The nanobody in this tutorial covers a patch of strands, loops and short helical stretches, where tyrosines and small nonpolar residues lie beside acidic side chains. The patch belongs to a pyridoxamine 5'-phosphate oxidase N-terminal domain-containing protein from Actinomycetes.

Target sequence: MNGEQLSAVARAVIDANFYLTLGTVDETGAPWVSPVYFVTADYRAFYWASKADTRHSRNLATRPDLSIVIFDSRVAVYQGRAVYLTAIGEELTGPDLDAGIDVYNGPAAARGVSALERADVVAPAAYRLYRARAVQHYTLDPDGHDLRVPFQP

Starting nanobody: QVQLVETGGGLVQAGGSLRLSCAASGNFSGIQSMGWFRQAPGKQRELVAAITIDGDTNYADSVKGRFTISRDNTKGSVYLQMNSLKPEDTAVYYCAASVFYRFGVFNKYWGRGTQVTVSS

In silico complex, binder last:
């Protein structure tokens, strides 16, 4: 399997899943994992909505380094695939929020979910829009070994 | 699912008042905010007023001081008291409800709209 074929398989894993799992770290270094509904258009920026006061949002506000995994846990044994990311996360405000809402809404109709409006993710609303920018992408070794290999999306 | 039904629209003279009501039915216990939007012919739909489950409100500048949004905490109902109406307030008014489900999945429900016409 060449590099473009590997990347295409990894993109298919991302496209087949509605949720990603965030790995965040609190002020003591303790890990916290949080599944969230996500959107990506370019496989480099990943968007989700969460309450500003939930634990993973509080963790992110002080420690923006994230780990992310995307996988389908219901595939047959031995057929597992996953995408892993290291990323930097942030709450979106200002023009970045407007651009992020446009990306977030891109698949809304096809997925049967409603389009987000700015008022839904700014004060006084409890929710915010977040973005993770991928630093490094990994997928599983194409030969089936239990090994993460880097890929370009 | 949540269904929203607006009532209270109609024809009123400038300077008059109307009270819009919106009743939610179905599984409305998860509503985080409700609000009113309006759309005049040839214009984009715009937010008029919104209220959160905690009672925080937001108003368009064009209606501040004239319109008041309120919510019945025990029902899925929202109300818009519209005073000192102007011809520029003429529009179809839509009730909307916003819900974030588990894992942050967003949904927004819209009513069918009620016409408000303000004559001079």
């Amino acid at each position: 399997m060449n590099g473009e074929q590997l990347s295409a398989v990894a993109r298919a894993v991302i496209d087949a899943n509605f949720y990603l799992t965030l790995g965040t770290v609190d002020e003591t270094g303790a890990p916290w994992v949080s599944p969230v509904y996500f959107v990506t258009a370019d496989y480099r920026a990943f968007y989700w909505a969460s309450k500003a006061d939930t634990r993973h949002s509080r963790n992110l506000a002080t420690r923006p380094d994230l780990s992310i995994v995307i996988f389908d846990s219901r595939v047959a044994v031995y057929q597992g695939r996953a995408v892993y990311l290291t990323a930097i996360g942030e709450e979106l405000t200002g023009p970045d929020l407007d651009a992020g809402i446009d990306v977030y809404n891109g698949p809304a109709a096809a997925r049967g979910v409603s389009a987000l409006e700015r008022a839904d993710v700014v004060a006084p609303a409890a929710y915010r829009l977040y973005r993770a920018r991928a630093v490094q992408h990994y997928t599983l070794d194409p030969d089936g070994h239990d090994l993460r290999v880097p890929f370009q999306p | 699912q949540v269904q929203l039904v607006e009532t209270g629209g109609g024809l009123v003279q400038a300077g008059g008042s109307l009270r819009l009501s919106c009743a939610a039915s179905g599984n409305f216990s998860g509503i985080q905010s409700m609000g009113w939007f309006r759309q005049a012919p040839g214009k984009q739909r715009e937010l008029v007023a919104a209220i959160t489950i905690d009672g925080d409100t937001n108003y368009a500048d064009s209606v501040k001081g004239r319109f008041t949004i309120s919510r019945d905490n025990t029902k899925g109902s929202v109300y818009l008291q519209m005073n000192s109406l102007k011809p520029e307030d003429t529009a179809v008014y839509y009730c909307a409800a916003s819900v974030f489900y588990r894992f942050g999945v967003f949904n927004k429900y819209w009513g069918r709209g009620t016409q408000v016409t303000v004559s001079s």

All structures and binding outcomes here come from a predictive model, not from measurement. Each step mutates the current lead, initially the starting nanobody. Mutated residues are always the binder's, and the residues they touch are the target's.

What happens in the binder's CDR3 loop with isoleucine in place of Gly104 and serine in place of Phe106? The glycine grazes target Ala49 and Tyr104, while the phenylalanine rests against Ser114, Ala115, Leu116 and Asp120.

Prediction: Computed binding goes down sharply, and no reliable pose emerges. Crowding at 104 or loss of the ring at 106 could be responsible.

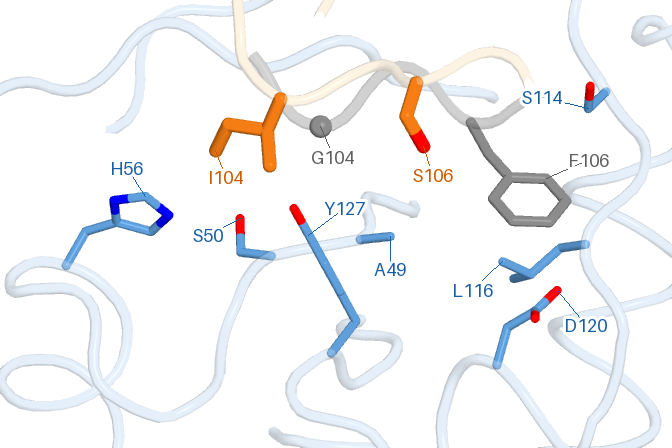
Isoleucine at 104 and serine at 106 near target Ala49, Ser114, Leu116 and Asp120, with old side chains gray, new ones orange and target residues blue. Here and below, any dashes link polar atoms that lie close in one sampled model; the text goes by what most predictions agree on, which may be fewer bonds.

How about leucine in place of Asp56 and tyrosine in place of Lys108? Asp56, in CDR2, touches target Pro124. Lys108, in CDR3, has a backbone hydrogen bond to Ser114, lies against Glu117 and forms a salt bridge with Asp120.

Prediction: The pair is far inferior by the score and cannot be placed with confidence. Removing a positive charge beside two acidic residues is a plausible cause, though neither mutation is tested alone.

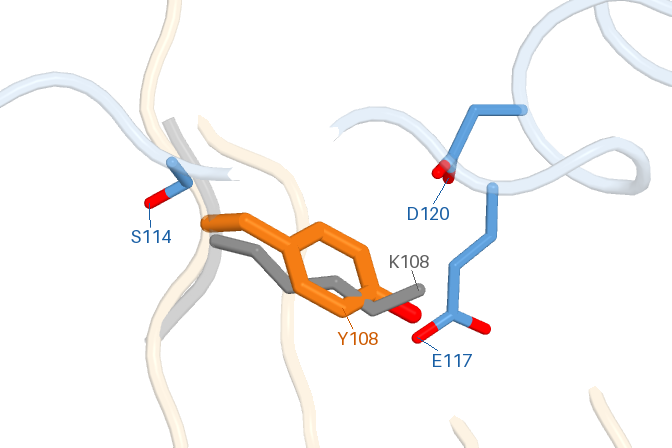
Tyrosine at 108, overlaid on the earlier pose, with target Ser114, Glu117 and Asp120.

What follows from phenylalanine in place of Asn107, a CDR3 residue that hydrogen-bonds to target Ser114?

Prediction: The mutation is predicted to be very harmful, leaving the pose uncertain. A phenyl ring cannot supply the amide's hydrogen bond and may be too bulky here.

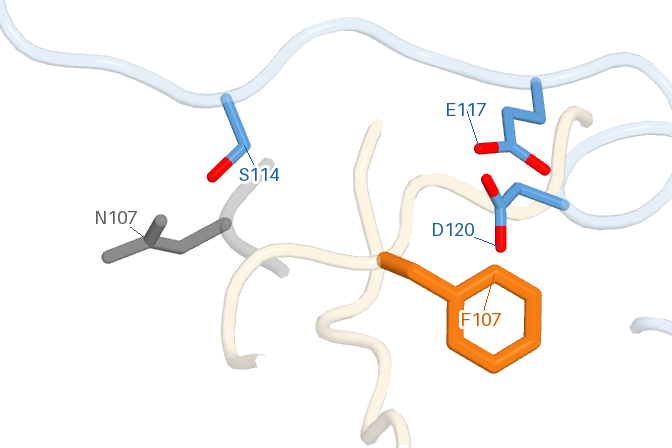
Phenylalanine at 107, overlaid on the earlier pose, with target Ser114, Glu117 and Asp120.

How does CDR3 fare with proline in place of Phe103 and alanine in place of Val105? Phe103 lies against target Tyr19, Pro35 and Val36 and shares a backbone hydrogen bond with Tyr37, which Val105 also touches.

Prediction: Computed binding goes down steeply, with no dependable pose. Proline lacks an amide hydrogen and may disrupt the backbone pairing, while alanine offers less nonpolar surface; either could matter.

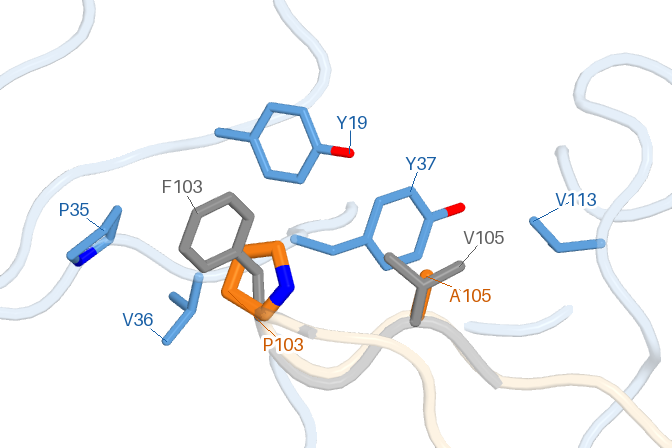
Proline at 103 and alanine at 105, with target Tyr19, Pro35, Val36 and Tyr37.

What about isoleucine in place of Phe103 alone, facing those same target residues?

Prediction: This variant is inferior by the score. Isoleucine keeps the old partners and the backbone bond, though binder Phe100 loses touch with target Asp120. The contacts do not clearly explain the drop; branching close to the backbone may fit poorly.

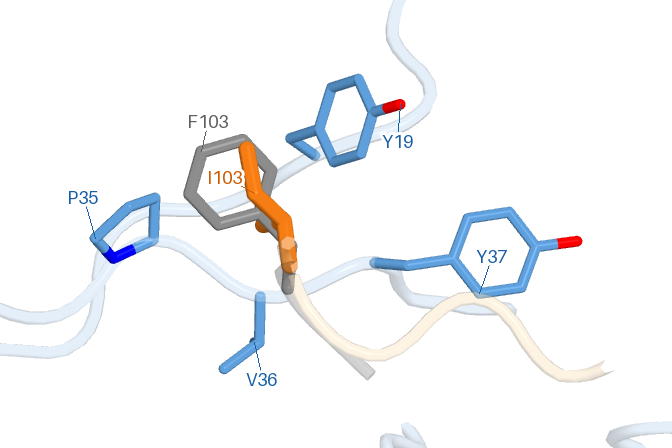
Isoleucine at 103, with target Tyr19, Pro35, Val36 and Tyr37.

What does valine in place of Ser33 do, at a CDR1 position with no lasting target contact?

Prediction: Computed binding is about level, and the mutation is not kept. Valine only brushes target Ala125, probably too lightly to matter, and binder Phe100 parts from Asp120.

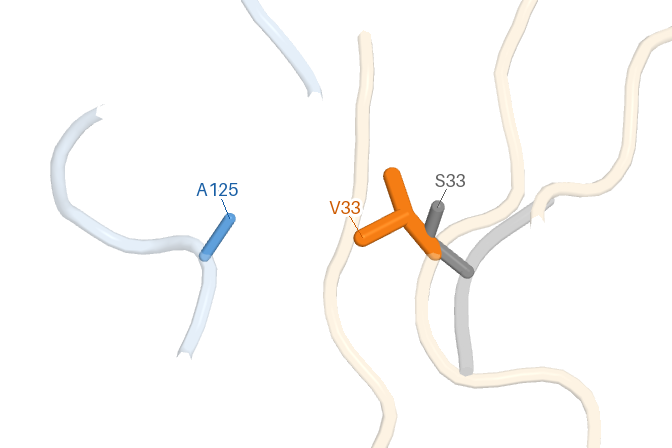
Valine at 33, with target Ala125.

How does leucine in place of Phe103 suit the surface formed by target Tyr19, Pro35, Val36 and Tyr37?

Prediction: It is predicted to be harmless, and the current lead stays. Leucine holds Tyr19, Pro35 and the backbone bond but gives up Val36, and binder Phe100 again leaves Asp120. An aromatic ring seems optional, perhaps because leucine, like phenylalanine, branches farther out than isoleucine.

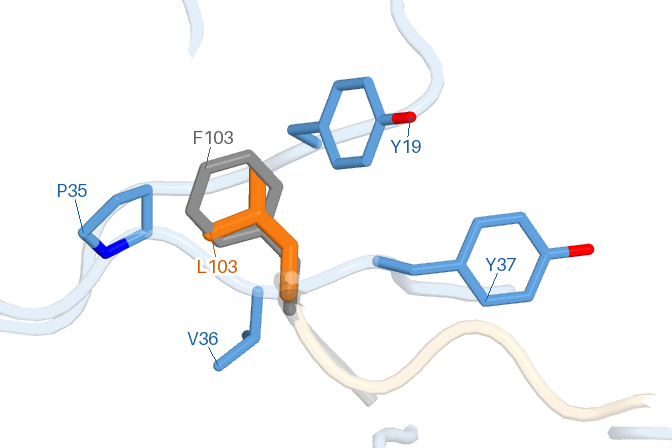
Leucine at 103, with target Tyr19, Pro35, Val36 and Tyr37.

What comes of phenylalanine in place of Asp56, which leans on target Pro124?

Prediction: The two designs are comparable by the score, so aspartate stays. The ring also meets Pro124, while binder Phe100 loses Asp120. The charge at 56 appears dispensable.

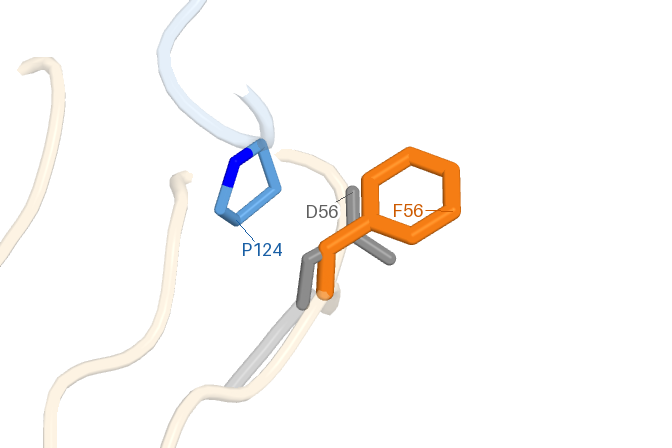
Phenylalanine at 56, with target Pro124.

What if the binder has asparagine in place of Gly30 and serine in place of Thr52? The CDR1 glycine has no regular partner, and the CDR2 threonine sits against target Pro124.

Prediction: Computed binding hardly moves, and neither mutation is adopted. Asn30 finds no partner and Ser52 only skims Pro124. Binder Gln32 gains target Tyr127 as Phe100 loses Asp120, so small shifts may cancel.

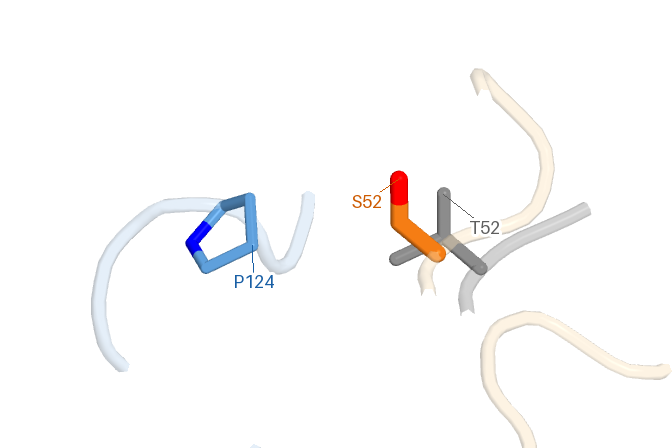
Serine at 52, with target Pro124.

What is the effect of lysine in place of Val105 and tyrosine in place of Phe106? The valine touches target Tyr37, and the ring covers Ser114 through Leu116 and Asp120.

Prediction: Together they are predicted to be harmful. The old contacts persist, lysine reaches target Val113, and tyrosine hydrogen-bonds to Asp120. Binder Ser33 also bonds to Asp120, and binder Gln32 meets Tyr127. These gains do not explain the result, although burying polar groups may cost more than the new bonds repay.

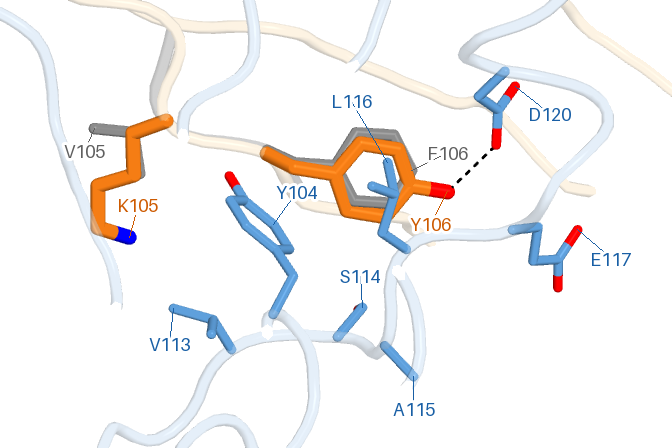
Lysine at 105 and tyrosine at 106, with target Val113, Ser114, Leu116 and Asp120.

How about asparagine in place of Phe100 and serine in place of Val105? In CDR3, Phe100 contacts target Ala49, Leu116, Asp120 and Tyr127, and Val105 contacts Tyr37.

Prediction: The result is much inferior by the score. Asparagine retains only Tyr127, serine scarcely reaches Tyr37, and binder Phe106 slips off Ser114 and Ala115. Two small polar groups probably suit this largely nonpolar surface poorly, but their separate effects are unknown.

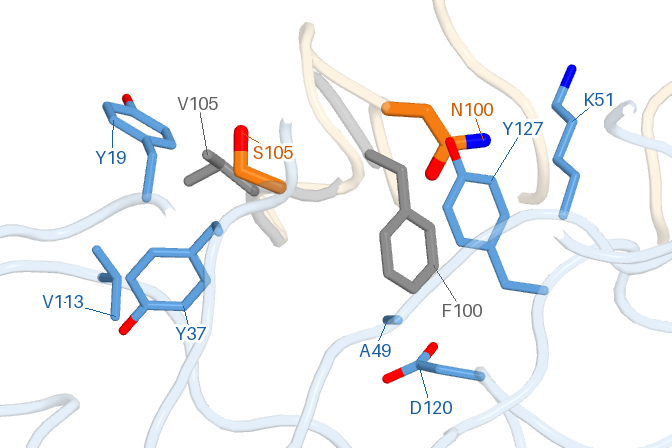
Asparagine at 100 and serine at 105, with target Tyr37, Ala49, Asp120 and Tyr127.

What happens with tyrosine in place of Asn107, the hydrogen-bond partner of target Ser114?

Prediction: Computed binding goes down a long way, and the pose is unresolved. Even with a hydroxyl, this ring fares like phenylalanine, suggesting that the position needs a compact polar group.

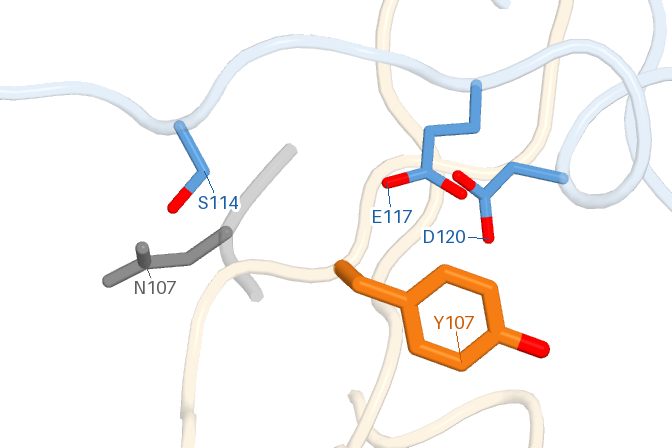
Tyrosine at 107, overlaid on the earlier pose, with target Ser114, Glu117 and Asp120.

What about glycine in place of Phe100, whose ring meets target Ala49, Leu116, Asp120 and Tyr127?

Prediction: The mutation is predicted to be harmless, though it is not carried forward. Glycine just grazes Tyr127, while binder Phe106 gains Tyr127 and leaves Ser114 and Ala115. That neighboring ring may compensate for the missing one.

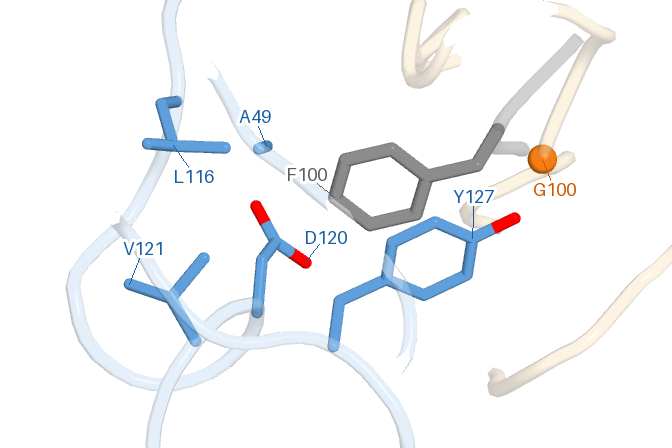
Glycine at 100, with target Ala49, Leu116, Asp120 and Tyr127.

How does lysine in place of Phe106 fare, where the ring lies across target Ser114, Ala115, Leu116 and Asp120?

Prediction: By the score, it is inferior. Lysine forms salt bridges with Glu117 and Asp120, bonds to the Ala115 backbone and still touches Leu116. However, binder Phe37 loses Glu117, binder Ser98 loses its hydrogen bond to Asp120, and binder Phe100 loses Ala49. The charge pairs apparently do not make up for the disturbed packing.

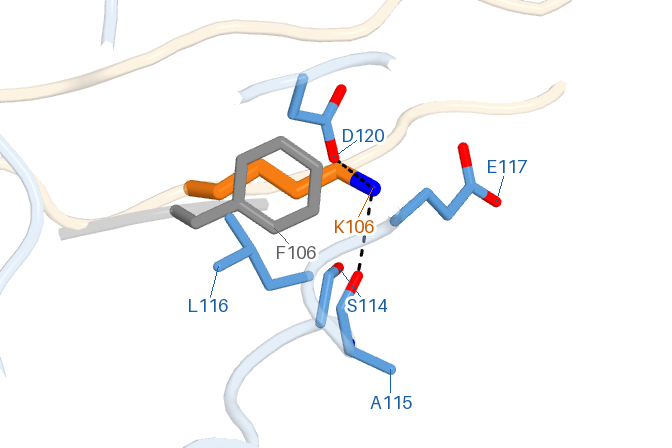
Lysine at 106, with target Ala115, Leu116, Glu117 and Asp120.

What follows from alanine in place of Asn58, a CDR2 residue without a consistent target contact?

Prediction: Computed binding goes up, and this variant becomes the current lead. Alanine has no consistent contact either; binder Gln32 gains target Tyr127 and binder Phe100 loses Asp120. The same shifts accompany an earlier neutral step, so the contacts leave the gain unexplained.

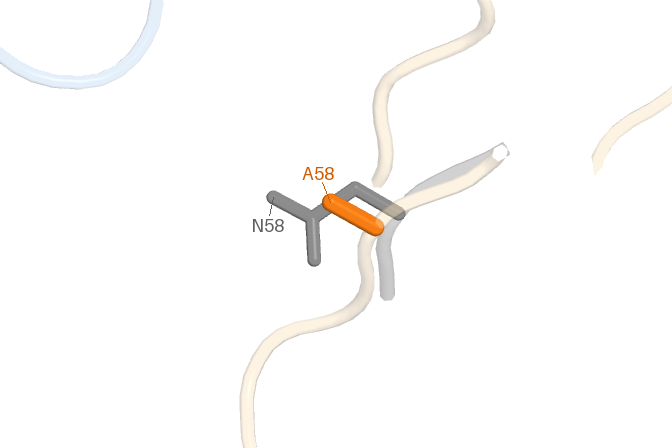
Alanine at 58, with no target residue near enough to draw.

What comes of leucine in place of Phe103 together with proline in place of Val105? Phe103 engages target Tyr19, Pro35, Val36 and the Tyr37 backbone, and Val105 rests on Tyr37.

Prediction: The combination is predicted to be harmful. Leucine loses only Val36, and proline still touches Tyr37. Since leucine alone is tolerated in the starting design, suspicion falls on proline, which may constrain the loop.

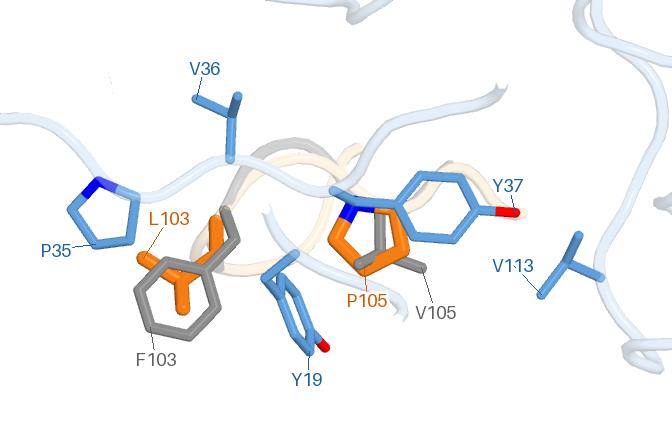
Leucine at 103 and proline at 105, with target Tyr19, Pro35, Val36 and Tyr37.

How does CDR1 respond to asparagine in place of Gln32 and valine in place of Ser33? In the current lead, Gln32 touches target Tyr127 and Ser33 has no settled partner.

Prediction: This pair is superior by the score, and both mutations are kept. Asparagine stays against Tyr127 and hydrogen-bonds to the backbones of Asp120 and Ala126, while valine brushes Ala119. Valine alone is neutral in the starting design, so the shorter amide is the likelier contributor, though the two may cooperate.

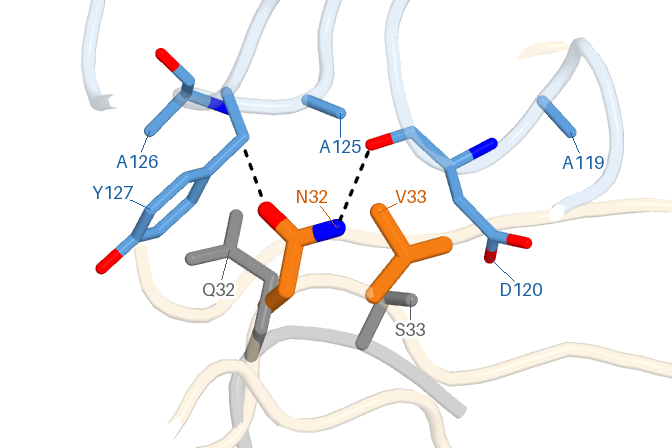
Asparagine at 32 and valine at 33, with target Ala119, Asp120, Ala126 and Tyr127.

What does serine in place of Thr52 do on its own, where the threonine meets target Pro124?

Prediction: It is predicted to be helpful and joins the current lead. Serine keeps Pro124, which binder Ala50 now touches and binder Asp56 leaves. Binder Asn32 adds contact with Ala125 and a bond to the Tyr127 backbone. Losing a methyl group may let the loops settle closer. The earlier neutral result alongside Asn30 suggests that this benefit depends on the surrounding residues.

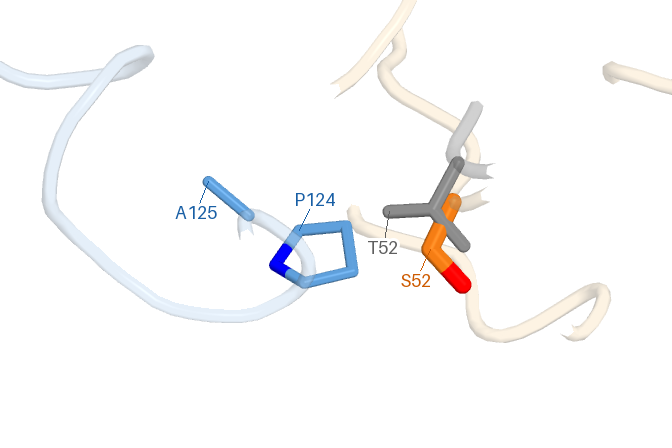
Serine at 52, with target Pro124 and Ala125.

The best design overall carries Asn32, Val33, Ser52 and Ala58. It is far superior to the start by the score, and its interface is modelled with confidence.

Final sequence: QVQLVETGGGLVQAGGSLRLSCAASGNFSGINVMGWFRQAPGKQRELVAAISIDGDTAYADSVKGRFTISRDNTKGSVYLQMNSLKPEDTAVYYCAASVFYRFGVFNKYWGRGTQVTVSS

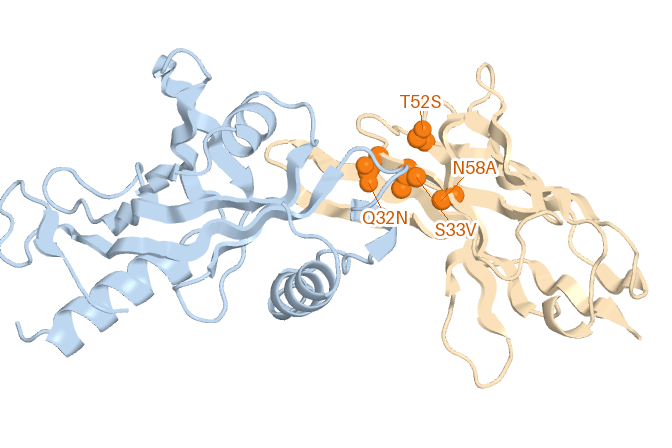
The final complex, with the target pale blue, the binder pale orange and the mutated side chains as orange spheres.

The predictions favor a CDR3 that combines nonpolar packing with well-placed polar groups. Position 103 takes phenylalanine or leucine against target Tyr19 and Pro35, with its backbone paired to Tyr37. Binder Val105 covers that tyrosine, and Phe106 spans target Ser114 through Leu116 and Asp120. Binder Asn107 bonds to Ser114, while Ser98 and a positive Lys108 engage target Asp120. In the final model, Lys108 and framework Arg45 both pair with target Glu117.

Around the target loop at Pro124, the predictions favor compact binder residues: Ser52 and Ala58 end up against the proline, Val33 against Ala125, and Asn32 bonded to the nearby target backbone. Binder positions 56 and 100 show some tolerance. The predictions disfavor aromatic rings at 107, isoleucine at 103 and lysine at 106, and, on the weaker evidence of paired mutations, proline at 103 or 105, polar groups at 105 or 106, bulk at 104 and loss of the charge at 108.